# Minibinder mutations against gluconokinase

Gluconokinase is the enzyme that phosphorylates gluconate. The binding site modelled here combined helices and loops, with both charged and nonpolar patches.

Target sequence: MMAKTAQQPVLVIMGVSGSGKSTVAGVLAGKLGWDLAEGDDLHPEANVAKMHSGQALSDEDRWPWLGIISDWIREHVDAGTPAIITCSALKKKYRDVLRGEGVVFVFLQGSKDKISDRLASRHGHFMPPSLLESQFDALEEPTQDENYISLCVSASPAEEADEVIERLGLRPVGAGTEATAS

The starting design was a 71-residue minibinder with two helices joined by a loop: MKSRREELEEEMAELREEYKLFWYDMMDYFWDMEPDDPGDEELREEVRESMLENREYYEREMAELREELNQ

Predicted complex (target, then binder):
């Protein structure tokens, strides 16, 4: 049950690559006036070095990174400062590090075909053909014991952001401070 | 009404955003790949090649827009 009283949540925008996490997060942050972070920007230097060398991360590499994200989330919750962060968070064990009081996962859900079409439209031939399959293989969708909402991937990030605002009872910027009448 | 300069600046901003979104999409794949999957080595190489091609495209297109802006 979503209360309509003032809430200071941290939203974790999750989903497979190409689901639109960064775009939806950016539109939400703009509409709400909230802090925004890209989880991928928070990787320790050691992880970034592995990416540059073409090495994959192990879970041992991911735990410190998820810890940094968790610390960022806790800082905002403890300060009463609402915020948005992106993280694919494909497995429940990763979400278990991030979950807690004040955290809501926003799962951008889409079929493989729809997300593939979006990636092809956005990136054209740059998109490697086999890449999306591995993301869906890794995805463990949120279950009823997790605090999340699911949005269907659509053509309009603004509509997706509006749905999040509506379903969570959030207050857009200017709702109580509108200075000009139209 | 937008001037041609304003139109070019918007096109450049859109191109920068597309480039940024592509990189985050690709970084997600790198961060989520399993290290022990033998098929993933070939996939990582495909991703690296795609990122290089996209960067070359971005740099070329951005250079063309900058040249027109400075005419």

All structures and effects came from computational prediction, and none was confirmed by experiment. Each trial was compared with the parent, the best design up to that point. Mutated residues belong to the binder, and the residues they contact belong to the target.

## L21P, W31M and E46D

In the first helix, Leu21 rested on Arg122, while Trp31 lay against Asp40, His43, Asn47, Met51 and Leu57. Glu46, in the second helix, hydrogen-bonded to Ser130. Predicted binding was weaker with these mutations, and the complex could not be modelled reliably. Proline may have disrupted the helix, or methionine may have replaced the large ring poorly.

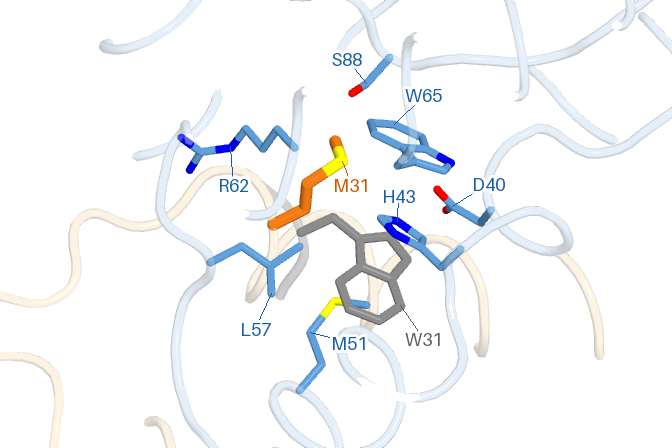
W31M near the target's His43, Met51 and Leu57, with the old side chain gray, the new one orange and target residues blue. Throughout, dashed lines are the polar contacts of just the one model drawn; the description keeps to bonds found in a majority of the models.

## E18D

Glu18, in the first helix, only grazed His123. Shortening it gave higher predicted affinity, and this design became the parent. Asp18 lay against His123 and hydrogen-bonded to it, suggesting that the shorter side chain placed the same charge better.

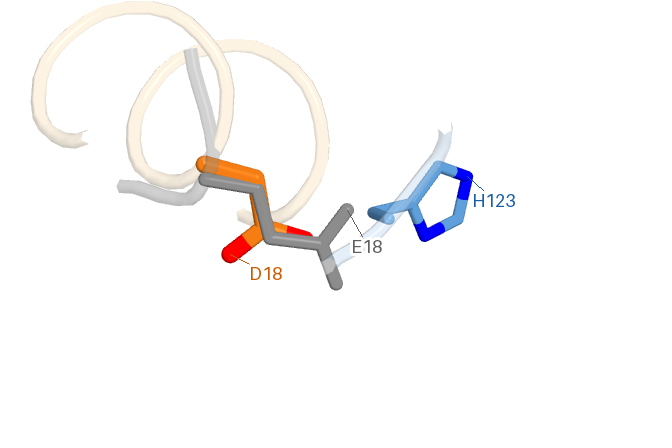
E18D beside the target's His123.

## L21E, D28M and F30Q

Along the first helix, Leu21 touched Ser22, and Phe30 covered Met51, Gly54 and Gln55. Asp28 touched Ser17 and formed a salt bridge with Lys21, though it sat near the like-charged Asp40. Predicted affinity was much lower, and no dependable arrangement emerged. Losing the salt bridge or the nonpolar contacts could have been responsible.

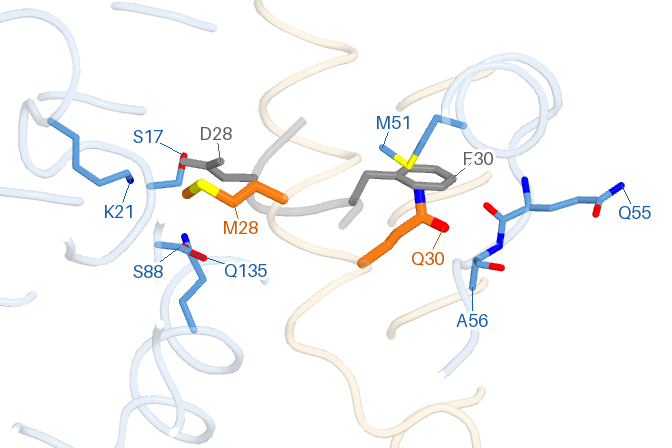
F30Q and D28M with the target's Ser17, Lys21, Met51 and Gln55.

## M27N

Met27, in the first helix, lay against Asp40 and Met51. Asparagine weakened predicted binding and left the binder's placement uncertain. A short polar side chain probably could not reproduce methionine's flexible, nonpolar contact with the target's Met51.

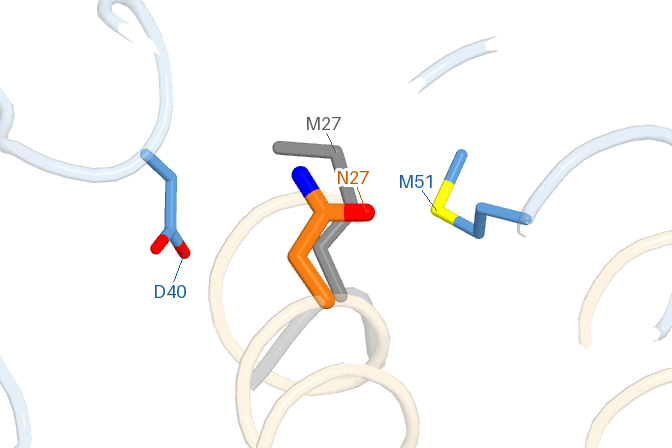
M27N near the target's Asp40 and Met51.

## F22N, E46Q and Y57E

Phe22, in the first helix, brushed Arg122 and Phe126. In the second, Glu46 hydrogen-bonded to Ser130, and Tyr57 rested on His123 and Phe126. Predicted binding was stronger, and all three mutations were carried forward.

Asn22 hydrogen-bonded to Arg122 and the His123 backbone and touched His125. Gln46 met Phe126, Glu57 hydrogen-bonded to His123, and the binder's Asp25 gained a hydrogen bond to His125. Polar partners apparently suited this target loop, though no mutation could be credited individually.

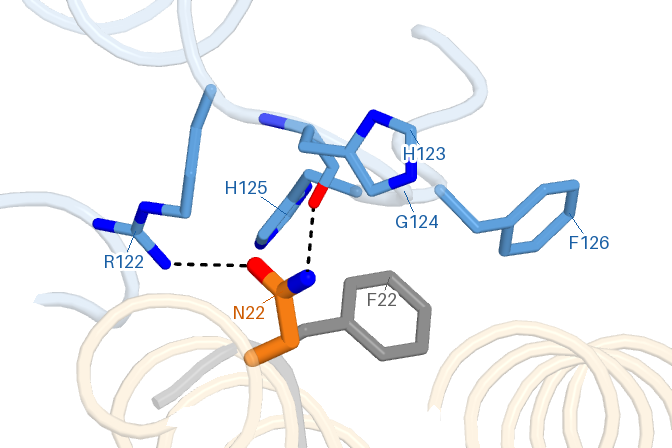
F22N beside the target loop from Arg122 to Phe126.

## Y24K, Q46I and S50L

Tyr24, in the first helix, lay across Glu38, Asp40 and Asp41, hydrogen-bonding to the last. Gln46 and Ser50 both touched Phe126. The combination had far lower predicted affinity. Lys24 formed a salt bridge with Glu38 but lost tyrosine's other contacts, while Leu50 met Pro128 and Ile46 scarcely reached it. The binder's Asp25 also lost His125. The salt bridge seemingly could not offset these losses.

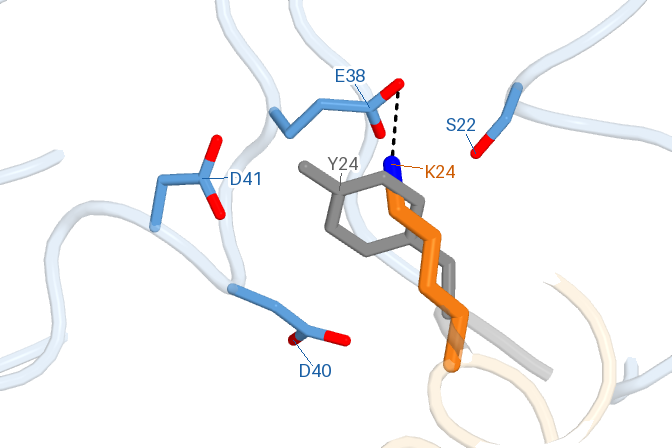
Y24K with the target's Glu38, Asp40 and Asp41.

## Y29I, F30L and W31F

These neighbors sat near the end of the first helix. Tyr29 contacted Ser17, His125, Met127, Leu131 and Gln135; Phe30 covered Met51, Gly54 and Gln55; and Trp31 lay against His43, Met51 and Leu57. Together the mutations raised predicted affinity, giving a new parent.

Ile29 kept tyrosine's partners except His125, and Leu30 touched Met51, Gly54 and Ala56. Phe31 contacted His43, Leu57, Arg62, Trp65 and Tyr94, retaining a hydrogen bond from its backbone to Arg62. Smaller nonpolar side chains may have fitted more snugly, outweighing the loss of the binder's Glu34 salt bridge to Lys91.

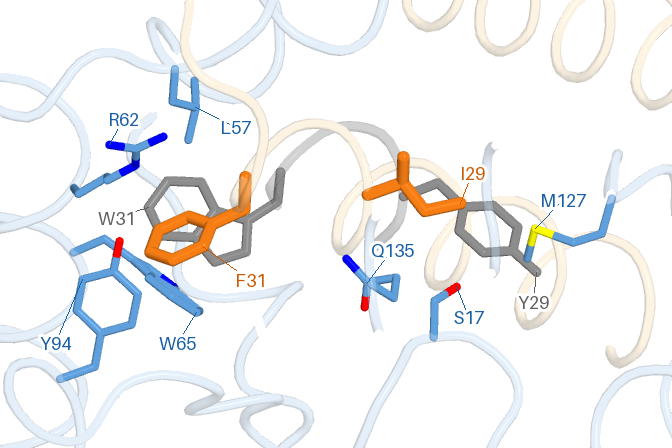
W31F and Y29I among the target's Ser17, Leu57, Trp65, Tyr94 and Met127.

## Y24R

Tyr24 still lay across Glu38, Asp40 and Asp41. Predicted binding was much weaker with arginine, although it formed salt bridges with Glu38 and Asp41. Contact with Asp40 disappeared, as did that between the binder's Trp23 and the target's Met51. The ring's fit probably mattered more than complementary charge.

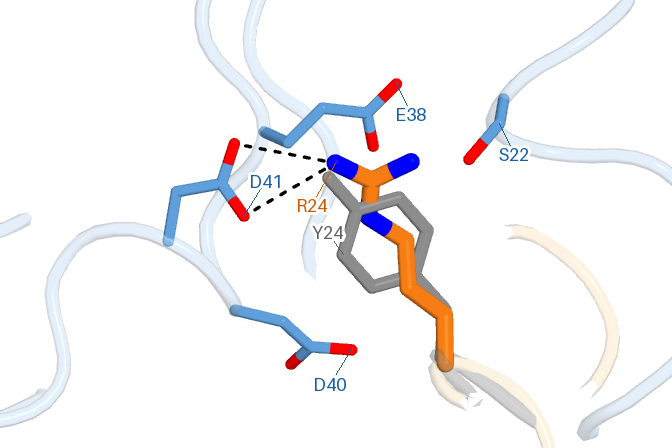
Y24R with the target's Glu38, Asp40 and Asp41.

## E57R

Glu57 now only skimmed His123 and Gly124. Reversing its charge left predicted affinity about the same, and the parent was retained. Arg57 hydrogen-bonded to the Gly124 backbone, but the binder's Leu15, Leu21 and Trp23 lost contacts, perhaps cancelling the gain.

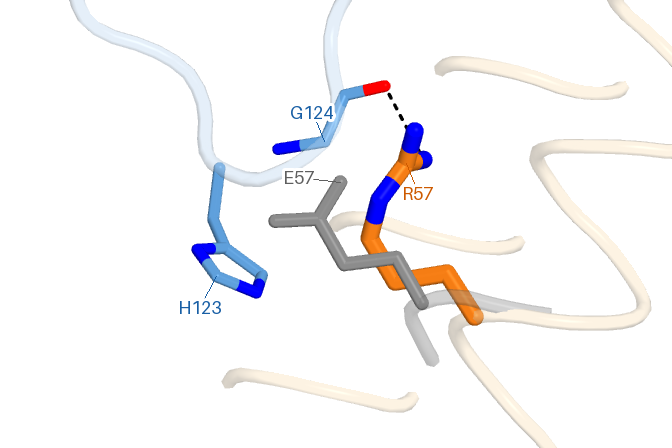
E57R near the target's His123 and Gly124.

## R44H

Arg44, early in the second helix, was just within reach of Gly54 and Ala56. Histidine made little difference to predicted binding and was not kept. It rested on Ala56, and the binder's Leu30 gained a backbone hydrogen bond with Leu57, but these contacts apparently added little.

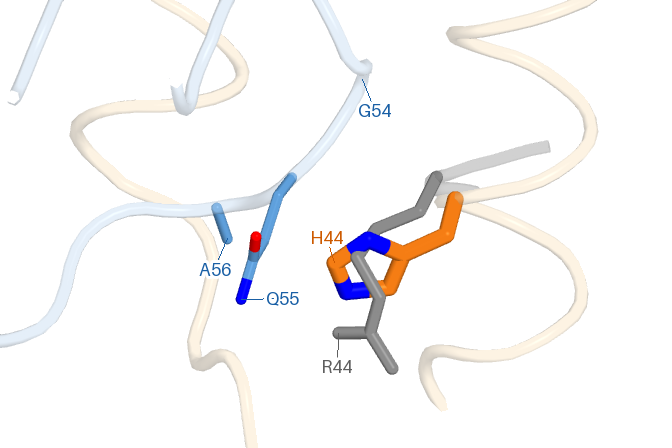
R44H beside the target's Gly54, Gln55 and Ala56.

## E53K

Glu53, in the second helix, had only marginal contact with Phe126. With lysine, predicted affinity was higher, and the mutation joined the parent. Lys53 lay against Phe126, while the binder's Asn22 and Asn54 gained hydrogen bonds to the backbones of Gly124 and Phe126, respectively. Lysine's long hydrocarbon stem may have helped settle this loop against the binder.

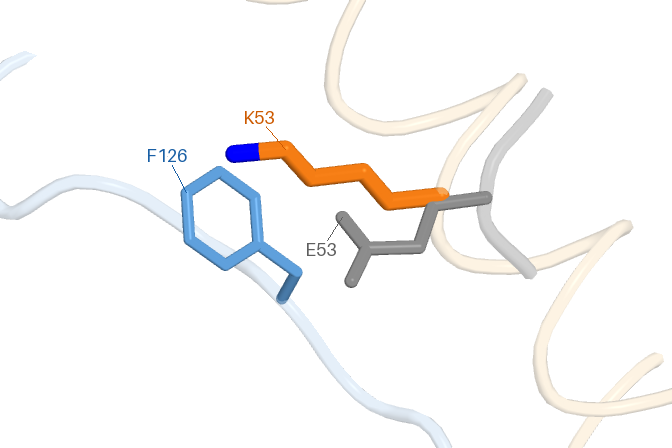
E53K beside the target's Phe126.

## R44Q

Arg44 remained at the fringe of Gly54 and Ala56. Predicted binding was essentially unchanged with glutamine, so arginine stayed. Gln44 touched Gln55 and hydrogen-bonded to the Ala56 backbone. At an exposed edge, such a bond may merely replace one with water.

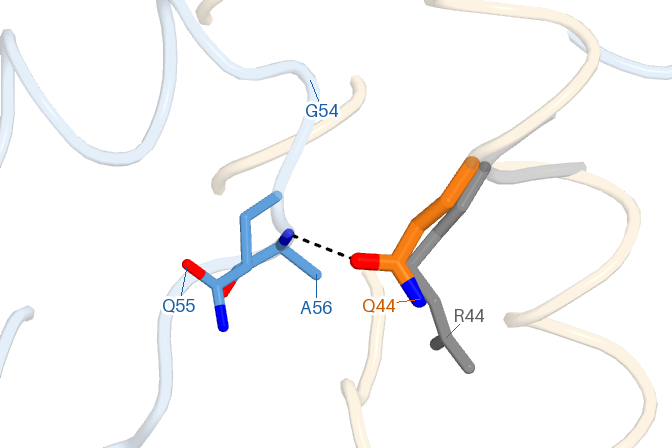
R44Q beside the target's Gly54, Gln55 and Ala56.

## L21Y, F31D and R44W

Leu21 rested on Arg122, Phe31 sat among His43, Leu57, Arg62, Trp65 and Tyr94, and Arg44 grazed Gly54 and Ala56. Predicted affinity was far lower. Tyr21 added Ser22, and Trp44 covered Gly54 through Ala56. Asp31 hydrogen-bonded to His43 but lost Leu57 and Tyr94 and approached the like-charged Asp40. That charge in a largely nonpolar pocket was the likeliest cause, though it was not tested alone.

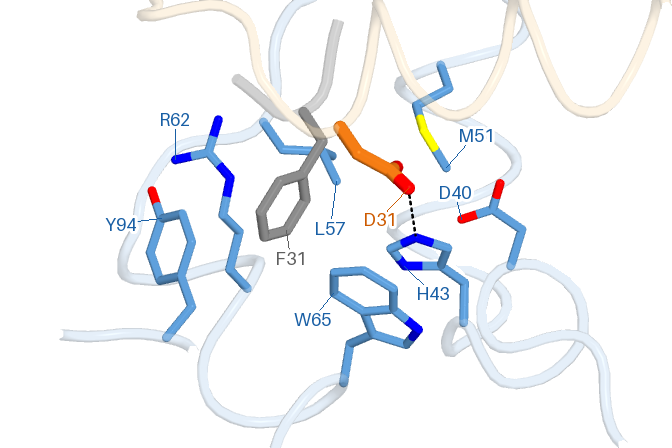
F31D among the target's Asp40, His43, Leu57, Trp65 and Tyr94.

## L43A

Leu43, early in the second helix, lay against Ser130 and Leu131. Trimming it to alanine weakened predicted binding. Ala43 hardly reached Leu131, and the binder's Asp25 and Asp28 lost hydrogen bonds. A methyl group was probably too small to cover this patch.

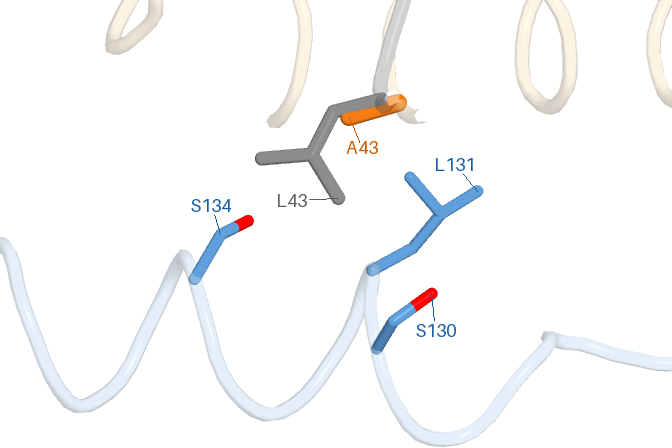
L43A near the target's Ser130, Leu131 and Ser134.

## N22F, L30F and M33F

Asn22 hydrogen-bonded to Arg122 and the backbones of His123 and Gly124. Leu30 touched Met51 and Gly54, and Met33, in the connecting loop, bonded to Arg62 through its backbone. The three phenylalanines lowered predicted affinity. Phe22 lay on His125 and Phe126, Phe30 added Lys50, and Phe33 kept only the backbone bond. Losing asparagine's hydrogen bonds was a plausible cause.

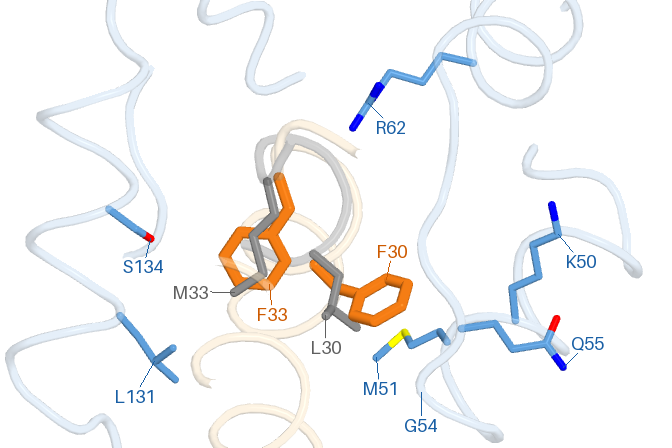
L30F and M33F with the target's Lys50, Met51, Gly54 and Arg62.

## L43H, S50H and E57R

Along the second helix, Leu43 contacted Ser130 and Leu131, Ser50 hydrogen-bonded to the Phe126 backbone, and Glu57 touched Gly124. Predicted binding came out weaker. Both new histidines kept those contacts, and the one at position 43 added a hydrogen bond to Ser130. However, Arg57 found no stable partner, and the binder's Lys53 lost Phe126. As E57R had been neutral in an earlier parent, the histidines may have fitted less well.

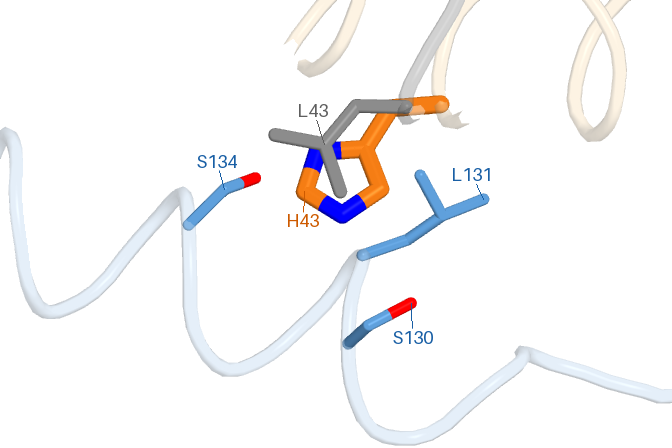
L43H near the target's Ser130, Leu131 and Ser134.

## L30R

Leu30 rested on Met51 and Gly54. Arginine gave much lower predicted affinity. It kept both partners and added Gln55, but the binder's Arg48 lost its hydrogen bond and contact with Gly54. The long, charged side chain may have displaced Arg48 and suited Met51 poorly.

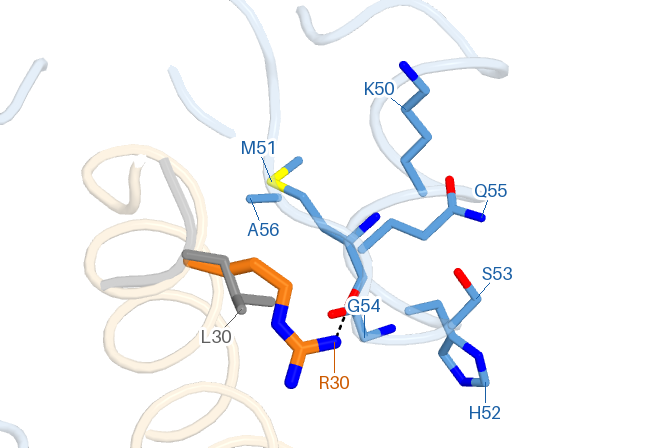
L30R beside the target segment from Lys50 to Ala56.

## L15V

Leu15, in the first helix, touched His123. Predicted affinity barely moved with valine, and leucine was retained. Val15 kept the contact, suggesting that either nonpolar side chain sufficed.

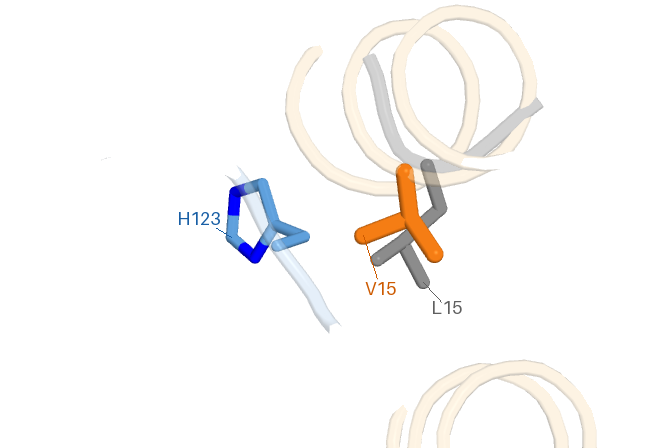
L15V beside the target's His123.

## Resulting design

The best design arose in the E53K trial and also carried E18D, F22N, Y29I, F30L, W31F, E46Q and Y57E. Its interface was modelled confidently, and its predicted binding was far stronger than the starting design's.

Final sequence: MKSRREELEEEMAELREDYKLNWYDMMDILFDMEPDDPGDEELREQVRESMLKNREEYEREMAELREELNQ

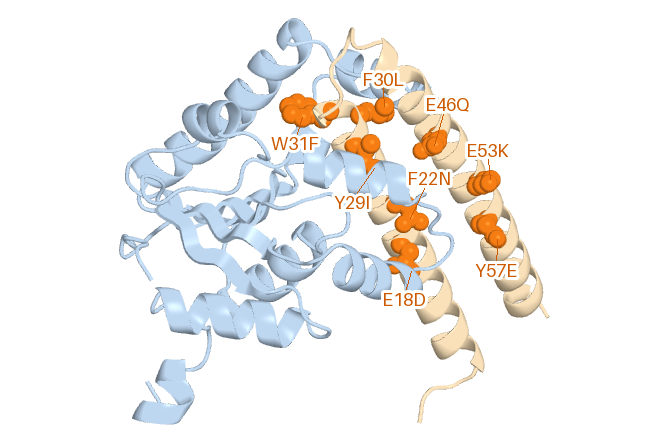
The final complex, with the target pale blue, the binder pale orange and side chains differing from the start as orange spheres.

## What the predictions favored

The binder's first helix carried most of the interface. The predictions favored tyrosine at position 24 across the target's acidic patch, methionine at 27 and leucine at 30 against Met51, and isoleucine at 29 near Met127 and Leu131. Phenylalanine at 31 suited the pocket around Leu57, Trp65 and Tyr94. Beside the target's Arg122 to Phe126 loop, short hydrogen-bonding side chains fared well: the binder's Asp18 and Asn22, alongside its unchanged Asp25. Support for positions 22, 29 and 31 came only from combined mutations.

On the second helix, the predictions favored leucine at 43 against Leu131 and lysine at 53 against Phe126. Positions 15, 44 and 57 tolerated the single mutations tried.

The clearest mutations to avoid were arginine at 24 or 30, asparagine at 27 and alanine at 43. Combinations containing proline at 21, lysine at 24, methionine at 28 or aspartate at 31 were also disfavored. Added salt bridges or hydrogen bonds did not rescue predicted affinity when well-fitted rings were lost at positions 24 and 31.